The target is excinuclease ABC subunit C from an alphaproteobacterium, a protein that takes part in DNA repair; the sequence shown may be one domain of it. The binder is an antibody Fv, with a heavy chain (H:) and a light chain (L:). Both the structures and the verdicts on binding here come from computation; nobody has measured them at the bench. Residues are numbered sequentially along each chain, not by an antibody scheme.

Target sequence: MTEGAFLYIVRCADGSFYIGTTRTALEIRIAQHKAGTFDGYTCTRLPVTLVFSQWFDRVTDAIENERKLKKWSRAKKEAFIRGDFTALKELSARRSRHPPKPTEI

Starting design: VH: QVQLVQSGAEVKKPGESVKVSCKASGYSFEDEWFHWVRQAPGQGLEWMGWILLGLGMRQYNEKFKGRVTITADKSTSTAYMELSSLRSEDTAVYYCARLTGDKGYWGQGTTVTVSS VL: DIQMTQSPSSLSASVGDRVTITCKASQNVDDDLAWYQQKPGKAPKLLISSASTLQSGVPSRFSGSGSGTDFTLTISSLQPEDFATYFCQQTYLQIYTFGQGTKVEIK

Modelled complex:
């Protein structure tokens, strides 16, 4: 018995992104987001638009990738979604893991 | 320097499959997008798909969905494109390509001829 | 799929001429557009990314402009090495489409 899932990204009204997985048909899950009937992040940020999806044969692979993408900055997510692989490569190479210096006040 | 070296020319009959390889050297293979693009004789460029190994992701041109499979082998730094159910219209030069920084890197091309 | 239409399909020009090639998308692609040059028997070469960003090592006589659906490649003063075929390519939402190409020939 194969247990796969979609990984998907929606763009919200405030320009933020929601990244999720679903074993449900993708069209149904996106309709739930658009209707505001999927409790959480997207229901307060309508309207939303599907901007990426990828099927994975194993749900665990979809979840692992969801966790990876959630850690990306908004700039990296935008570069990926618009197909700007040069920008995504540069943002990944320049990414610093140093903590941001607190603003002194 | 980054180099993309493709497998040699292929002659095929309609209904067969072809698998073209693209070996990368001179850089980390897993952090790159590999694209496949073809060009029929005297025609324009046609994008077939891409693979991103670091995330296990790939996308295909809908025209080829169901006939094209793009894969890669990290241990050999080699990307593959397989096109099935070949037709005479699939006669083309097939390129693999990488886009990094302010440069694009293209393989030398692989000619696939489909004739009855 | 997003369709990309180039104009003209071919043109004849002399060294020193200003050449303008247009590319029209069937729907908005923001500035996610690239221009390539291809010479016979060779792989394409990237000239311009993000509609207007000139690639390293590309002569400054090449420039790109536009956003949304209408894009232009300009060669301000054509040189002998510029006789080639030029392609636009959209990269909006990671689904790529090339224009049909514009062949620039010696007049």
């Amino acid at each position: 018995m194969t247990e796969g899932a979609f990984l998907y990204i929606v763009r919200c009204a405030d320009g933020s992104f929601y990244i999720g997985t679903t074993r449900t048909a993708l069209e149904i899950r996106i309709a739930q987001h658009k209707a505001g009937t999927f409790d959480g992040y997207t229901c307060t940020r309508l309207p939303v638009t599907l901007v990426f999806s990828q099927w994975f044969d194993r749900v665990t692979d979809a979840i692992e990738n969801e966790r990876k993408l959630k850690k990306w900055s908004r700039a990296k997510k935008e570069a990926f979604i618009r197909g700007d692989f040069t920008a995504l490569k540069e943002l990944s190479a320049r990414r610093s893991r140093h903590p941001p210096k607190p603003t002194e006040i | 320097q980054v180099q993309l070296v493709q497998s040699g020319a292929e002659v095929k009959k309609p209904g067969e499959s072809v698998k073209v390889s693209c070996k990368a050297s001179g850089y980390s293979f897993e952090d790159e997008w590999f694209h496949w693009v073809r060009q029929a004789p005297g025609q324009g460029l046609e994008w077939m798909g891409w693979i991103l190994l670091g995330l296990g992701m790939r996308q295909y041109n809908e025209k080829f969905k169901g006939r094209v499979t793009i894969t890669a082998d990290k241990s050999t730094s080699t990307a593959y494109m397989e096109l099935s159910s070949l037709r005479s219209e699939d006669t083309a030069v097939y390129y693999c390509a990488r886009l990094t920084g302010d440069k694009g890197y293209w393989g030398q091309g692989t000619t696939v001829t489909v004739s009855s | 799929d997003i369709q990309m239409t180039q104009s003209p399909s071919s043109l004849s020009a002399s060294v020193g001429d200003r050449v303008t090639i247009t590319c029209k998308a069937s729907q908005n692609v923001d500035d996610d557009l690239a221009w390539y040059q291809q010479k016979p028997g060779k792989a394409p070469k990237l000239l311009i990314s993000s509609a207007s960003t000139l690639q390293s090592g590309v002569p400054s006589r090449f420039s790109g402009s536009g956003s949304g659906t209408d894009f232009t490649l300009t060669i301000s003063s054509l040189q002998p090495e510029d006789f080639a075929t030029y392609f636009c390519q959209q990269t909006y939402l990671q689904i790529y489409t090339f224009g049909q190409g514009t062949k620039v020939e010696i007049k």

The site on the target combines a strand running through Val51, Phe52, Ser53 and Gln54 with helical residues such as Asn65, Lys68, Phe80, Ile81, Phe85 and Lys89. It is largely greasy, with positive charges around it. In the starting model, H:Trp33, H:Leu52, H:Leu55 and H:Met57 supply most of the heavy chain's greasy contact, while H:Gln59 and L:Gln94 hydrogen-bond to the target's backbone. Each trial below changes the best design so far, which at first is this one.

Q: Does H:Gln59→Ile/L:Tyr92→Glu leave the target bound more firmly than the best design so far does?

A: No, less firmly, by prediction, and the starting design stands. H:Gln59, in CDR-H2, uses its side chain to hydrogen-bond to the backbone of target Ser53. Isoleucine cannot make that bond, which may contribute. L:Tyr92, in CDR-L3, has no steady contact to lose. The model finds no reliable pose for the pair, so the two effects cannot be separated.

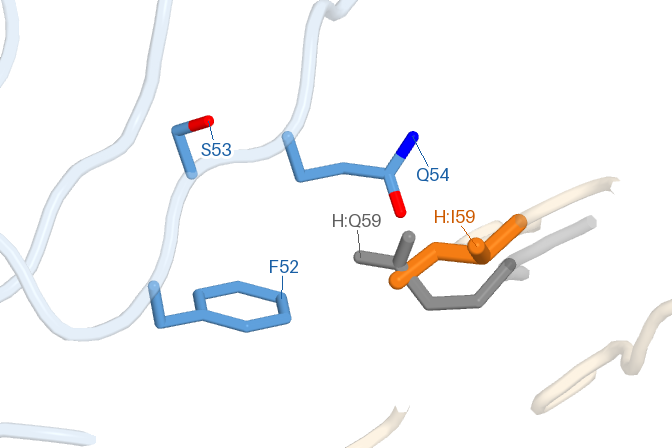
Close-up of H:Gln59→Ile, laid onto the earlier design's pose near target Phe52, Ser53 and Gln54, with the old side chain gray, the new one orange and the target's residues blue. In every panel, a dashed line is a polar contact in that particular model; some don't hold up in repeat predictions, and the text doesn't count them.

Q: Would ordering H:Gly54→Leu/L:Tyr96→Thr give a better binder than the best design so far?

A: No, a worse binder is predicted, so neither substitution is kept. H:Gly54, in CDR-H2, only grazes target Lys68, and L:Tyr96, in CDR-L3, makes slight contact with Gly83 and Phe85. One substitution adds bulk and the other removes an aromatic ring, but with no dependable pose, the contacts do not say which matters.

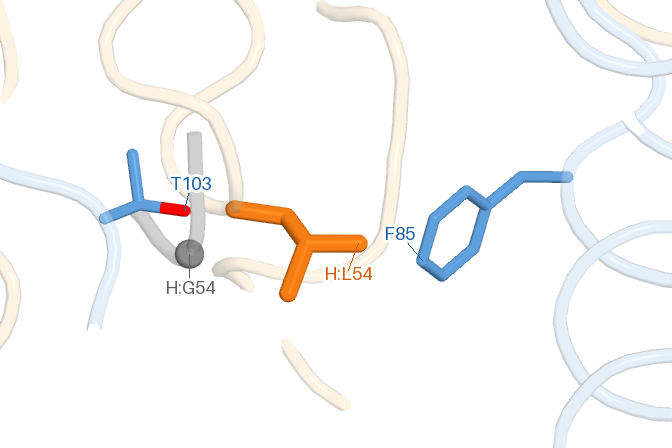
Close-up of H:Gly54→Leu, with target Phe85 and Thr103 drawn.

Q: Following H:Met57→Tyr, how does the binder compare with the best design so far in its binding to the target?

A: It is predicted to bind worse, and methionine stays. H:Met57, in CDR-H2, lies against target Phe52, Gln54 and Phe80. Tyrosine puts a rigid ring with a polar hydroxyl where a flexible, greasy chain was, which probably suits this pocket less well. The variant's own pose is too uncertain to show its new contacts.

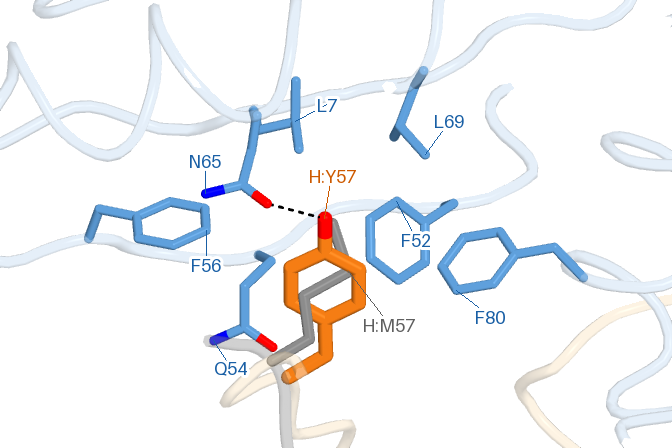
Close-up of H:Met57→Tyr among target residues including Phe52, Gln54, Asn65 and Phe80.

Q: Does L:Gln94→Pro undermine what the best design so far already does well against the target?

A: Yes, the prediction is that it undermines it, so the substitution is dropped. The side chain of L:Gln94, in CDR-L3, hydrogen-bonds to the backbone of target Phe80 and Ile81 and also rests against Ile81. Proline's side chain has no group for such bonds, a likely reason for the loss, though the model gives no trustworthy pose.

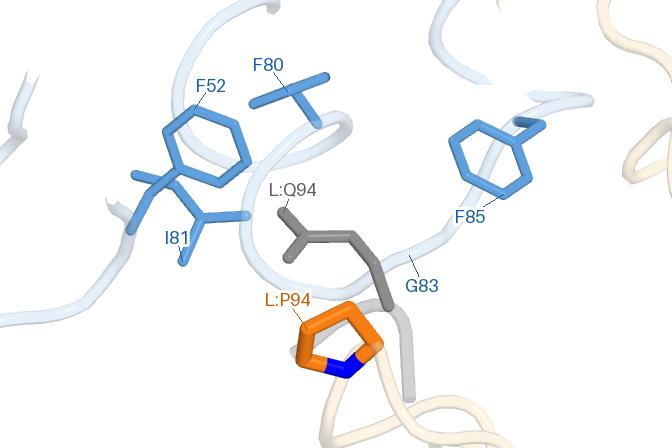
Close-up of L:Gln94→Pro, laid onto the earlier design's pose near target Phe80, Ile81 and Phe85.

Q: Does H:Trp33→Phe/L:Gln94→Met make the binder stick better to the target?

A: No, it is predicted to make binding worse, and both original residues remain. H:Trp33, in CDR-H1, covers target Phe80 and Phe85; phenylalanine is also aromatic but smaller. Methionine, like proline, cannot replace the hydrogen bonds of L:Gln94. Either change could plausibly hurt, and this trial does not divide the blame.

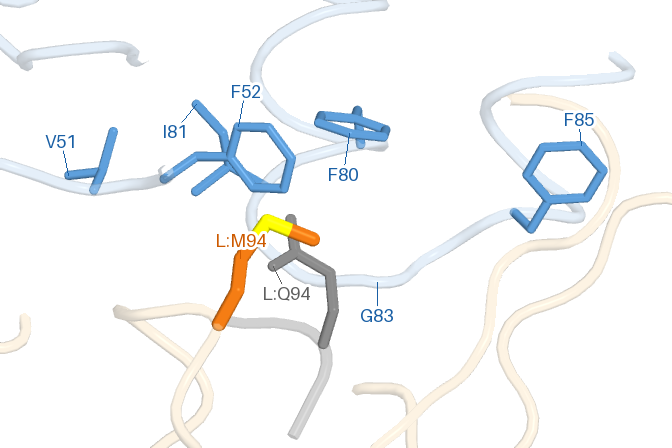
Close-up of L:Gln94→Met, with target Phe52, Phe80, Ile81 and Phe85 among the residues drawn.

Q: Is the target held more firmly after H:Glu32→Tyr/H:Trp33→Tyr than by the best design so far?

A: No, less firmly, according to the model, and the starting design still leads. Both positions are in CDR-H1. H:Glu32 only brushes target Lys89, whereas H:Trp33 covers Phe80 and Phe85. Tyrosine is smaller than tryptophan, and at position 32 it removes a negative charge near a lysine. Either may matter, but the pose is unsettled and the pair was changed together.

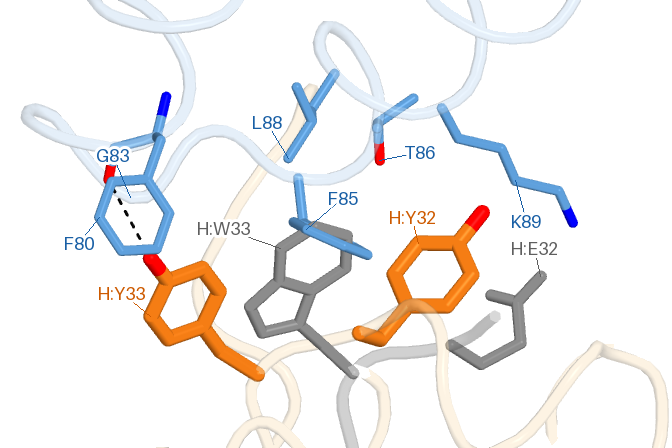
Close-up of H:Glu32→Tyr and H:Trp33→Tyr, with target Phe80, Phe85 and Lys89 among the residues drawn.

Q: Would ordering H:Leu55→Glu/H:Asp102→Asn give a better binder than the best design so far?

A: No, a worse binder is expected, and neither substitution is carried forward. H:Leu55, in CDR-H2, rests on target Lys68 and Trp72, and its backbone hydrogen-bonds to Asn65. H:Asp102, in CDR-H3, just reaches Thr86. Glutamate gives up greasy surface for charge, a possible cause, but no clear pose emerges and the trial cannot isolate it.

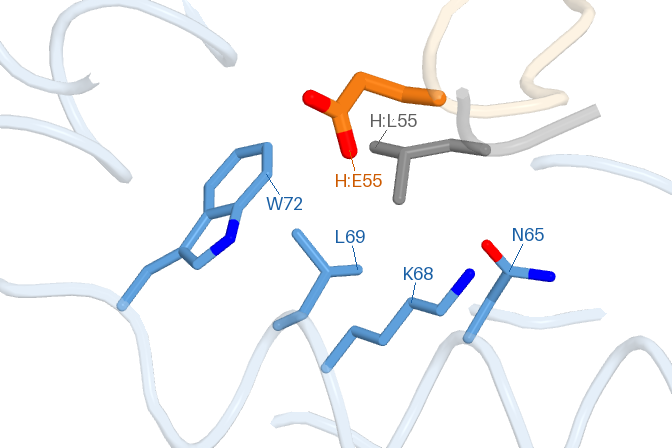
Close-up of H:Leu55→Glu, with target Asn65, Lys68, Leu69 and Trp72 drawn.

Q: Following H:Glu32→Tyr alone, how does the binder compare with the best design so far in its binding to the target?

A: It is predicted to bind worse, so glutamate stays. This substitution is therefore enough to do harm without any change at H:Trp33. Losing a negative charge near target Lys89 may be part of the reason, but the original contact is slight and the new pose is unreliable, so the explanation is weak.

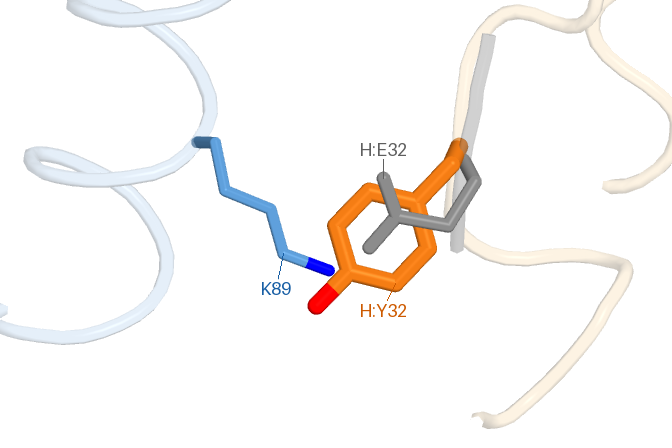
Close-up of H:Glu32→Tyr, laid onto the earlier design's pose near target Lys89.

Q: Does L:Asp32→Phe undermine what the best design so far already does well against the target?

A: No, it builds on it, with a large predicted gain, and becomes the best design so far. L:Asp32, in CDR-L1, has no steady contact with the target. Phenylalanine there lies against target Ile81 and Arg82, probably because a large greasy ring suits that surface better than a charged group. Neighboring L:Asp31 now forms a salt bridge with Arg82, and H:Met57 also reaches Phe56 and Asn65. L:Gln94 loses its packing on Ile81.

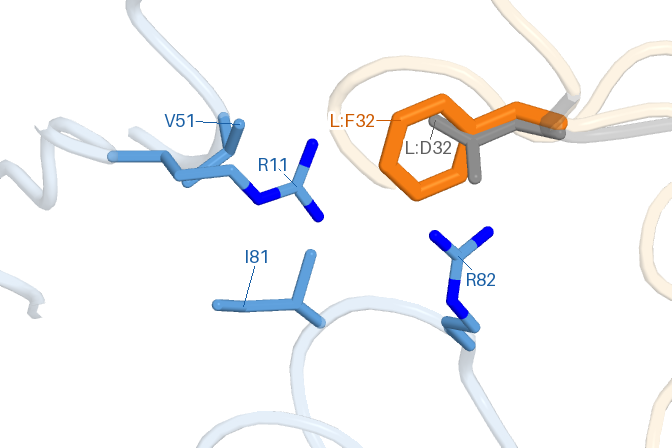
Close-up of L:Asp32→Phe, with the old binder laid onto the new pose and target Arg11, Val51, Ile81 and Arg82 drawn.

Q: With L:Phe32 in place, does H:Leu55→Glu make the binder stick better to the target?

A: No, it is predicted to make binding much worse, and leucine is retained. Before the change, H:Leu55 touches target Trp72 and Phe80. Glutamate finds partners of its own, including a salt bridge with Lys76 and a hydrogen bond to Trp72. Yet H:Met57 loses Gln54, Phe56 and Asn65. The likely lesson is that new polar bonds here do not repay the greasy contact lost around them.

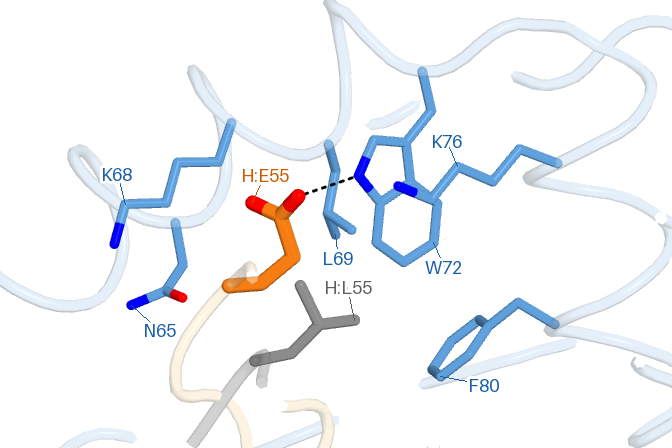
Close-up of H:Leu55→Glu, with target Trp72, Lys76 and Phe80 among the residues drawn.

Q: Does H:Asp102→Ser leave the target bound more firmly than the best design so far does?

A: No, about as firmly, by prediction, so the best design so far is unchanged. H:Asp102 barely meets target Thr86, and serine makes no steady contact at all. With so little at stake, a near-tie is unsurprising: the aspartate seems dispensable here.

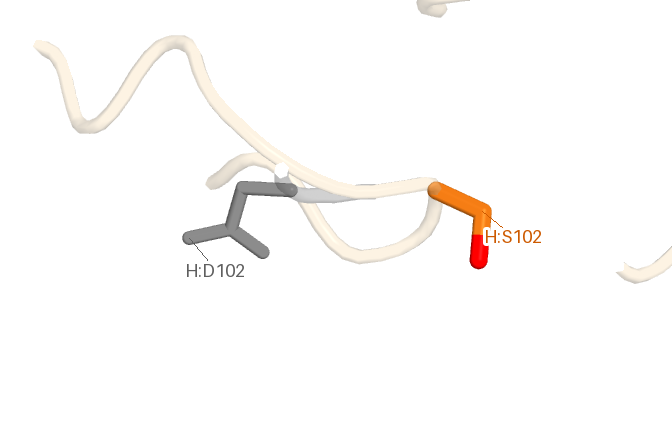
Close-up of H:Asp102→Ser, with the old binder laid onto the new pose and no target residue close enough to be drawn.

Q: Would ordering H:Asp102→Tyr/L:Thr91→Gln give a better binder than the best design so far?

A: Yes, a better binder is predicted, and both substitutions are carried forward. The contacts do not explain why. Neither H:Tyr102 nor L:Gln91, in CDR-L3, steadily touches the target in this model, and H:Leu55 even loses its packing on Trp72. The gain belongs to the pair, since neither substitution is tested alone.

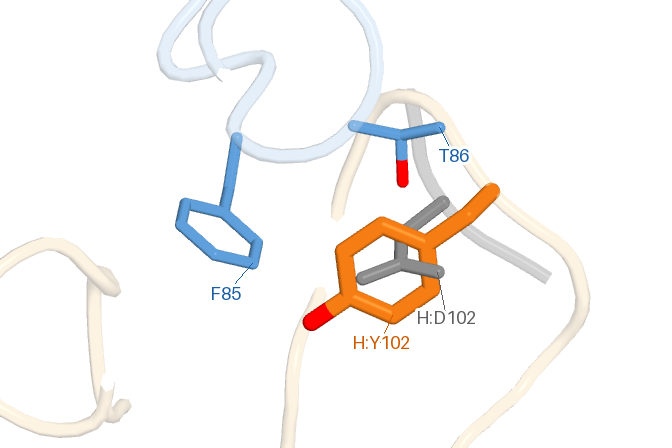
Close-up of H:Asp102→Tyr, with target Phe85 and Thr86 drawn.

Q: Following H:Trp33→Ser, how does the binder compare with the best design so far in its binding to the target?

A: It is predicted to bind worse, and tryptophan stays. H:Trp33 now spans target Phe80, Gly83, Phe85 and Leu88; serine keeps only Phe85. H:Leu52 picks up Phe85, but H:Asp31 and H:Glu32 lose it. Serine is probably too small to fill the space of the large aromatic ring.

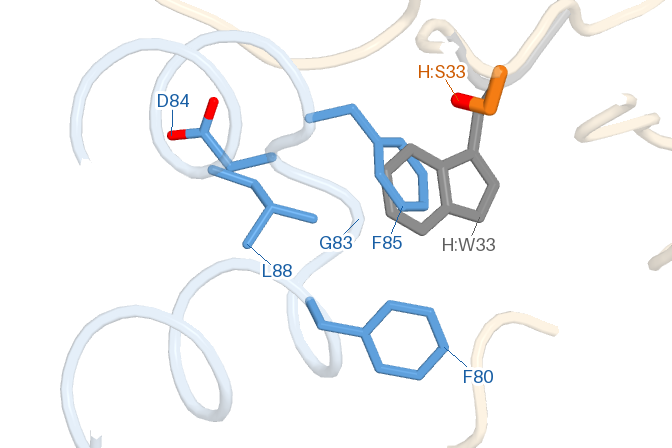
Close-up of H:Trp33→Ser, with target Phe80, Gly83, Asp84, Phe85 and Leu88 drawn.

Q: Does H:Glu32→Ser/H:Met57→His undermine what the best design so far already does well against the target?

A: Yes, severely, in the model's estimate, and both substitutions are discarded. H:Glu32 loses its contact with target Phe85. H:Met57 gives up Phe52, Gln54, Phe56, Asn65 and Phe80, while histidine touches Phe6 and hydrogen-bonds to Ser53. The whole binder also sits differently. Polar histidine probably suits the greasy pocket poorly, but the two changes cannot be weighed separately.

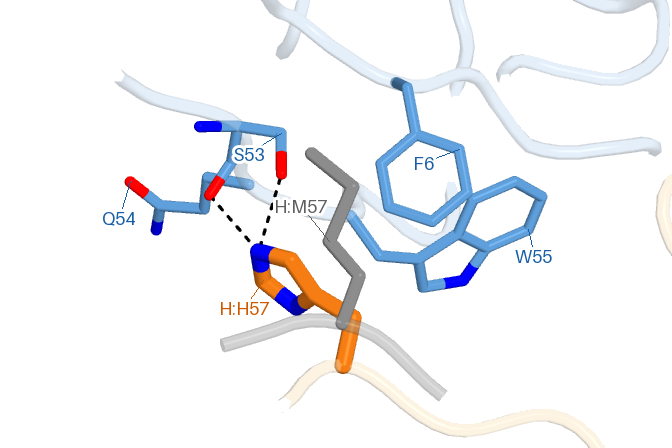
Close-up of H:Met57→His, with the old binder laid onto the new pose and target Phe6, Ser53, Gln54 and Trp55 drawn.

Q: Does H:Arg58→Ile/L:Leu93→Met make the binder stick better to the target?

A: Yes, it is predicted to improve binding, and both substitutions join the best design so far. H:Ile58, in CDR-H2, keeps the hydrogen bond to target Gln54, which comes from its backbone and so survives the new side chain. L:Met93, in CDR-L3, holds Leu50, Val51 and Phe52 and adds Ser53. H:Gln59 gains a bond to Gln54 and L:Gln94 regains Ile81, although L:Asp30 loses a salt bridge with Arg11. The longer, flexible methionine may help, but the credit is shared.

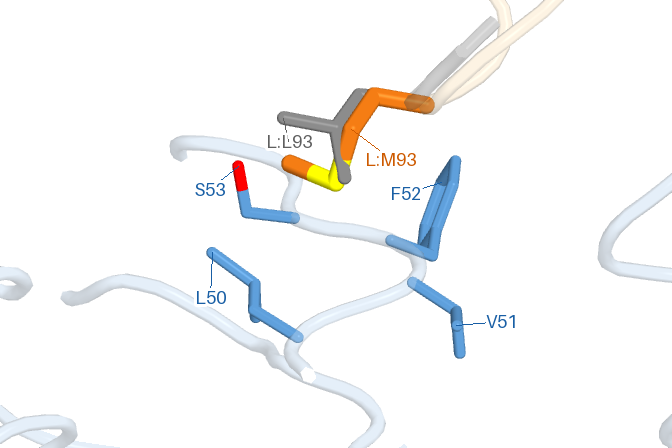
Close-up of L:Leu93→Met, with target Leu50, Val51, Phe52 and Ser53 drawn.

This last design is the overall best, predicted to bind far better than the start. It carries L:Phe32, H:Tyr102, L:Gln91, H:Ile58 and L:Met93.

Final design: VH: QVQLVQSGAEVKKPGESVKVSCKASGYSFEDEWFHWVRQAPGQGLEWMGWILLGLGMIQYNEKFKGRVTITADKSTSTAYMELSSLRSEDTAVYYCARLTGYKGYWGQGTTVTVSS VL: DIQMTQSPSSLSASVGDRVTITCKASQNVDDFLAWYQQKPGKAPKLLISSASTLQSGVPSRFSGSGSGTDFTLTISSLQPEDFATYFCQQQYMQIYTFGQGTKVEIK

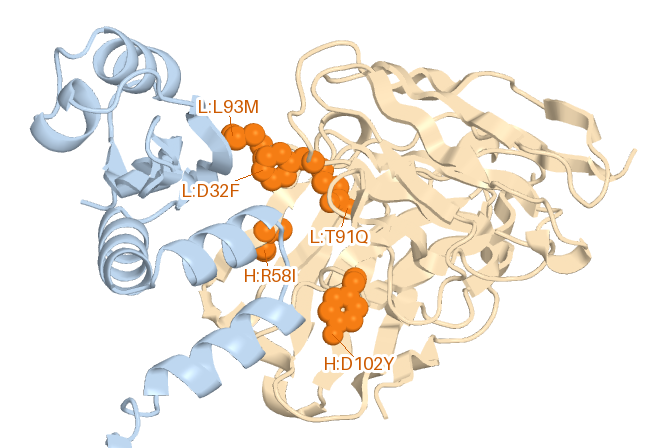
The whole final complex, with the target pale blue, the binder pale orange and the side chains that differ from the start shown as orange spheres.

What does this target want from a binder? The predictions favor broad, greasy contact at the center. H:Trp33 covers Phe80, Phe85 and Leu88, and every smaller replacement fares worse, though only serine is tested alone. H:Met57 reaches Phe52, Phe56 and Phe80; tyrosine alone does worse, as does histidine in a pair. Position H:55 favors leucine over glutamate, even when the acid finds a lysine.

On the light chain, an aromatic ring at L:32 against Ile81 and Arg82 is the clearest single gain. L:Asp31 complements it by pairing with Arg82. Methionine at L:93 looks suitable along the strand, but its benefit is not separated from that of H:Ile58.

The edges call for side chains that can hydrogen-bond to exposed backbone. L:Gln94 does so at Phe80, and proline there does worse. H:Gln59 does so at Ser53, though its replacement is tested only in a pair. H:Glu32 is best left alone: tyrosine does worse by itself, for reasons that remain unclear. H:102 is more tolerant, with serine about equal to aspartate and tyrosine favored only alongside L:Gln91.

What the predictions advise against, then, is shrinking the central tryptophan, putting polar or charged groups in place of H:Met57 or H:Leu55, and removing the glutamine at L:94.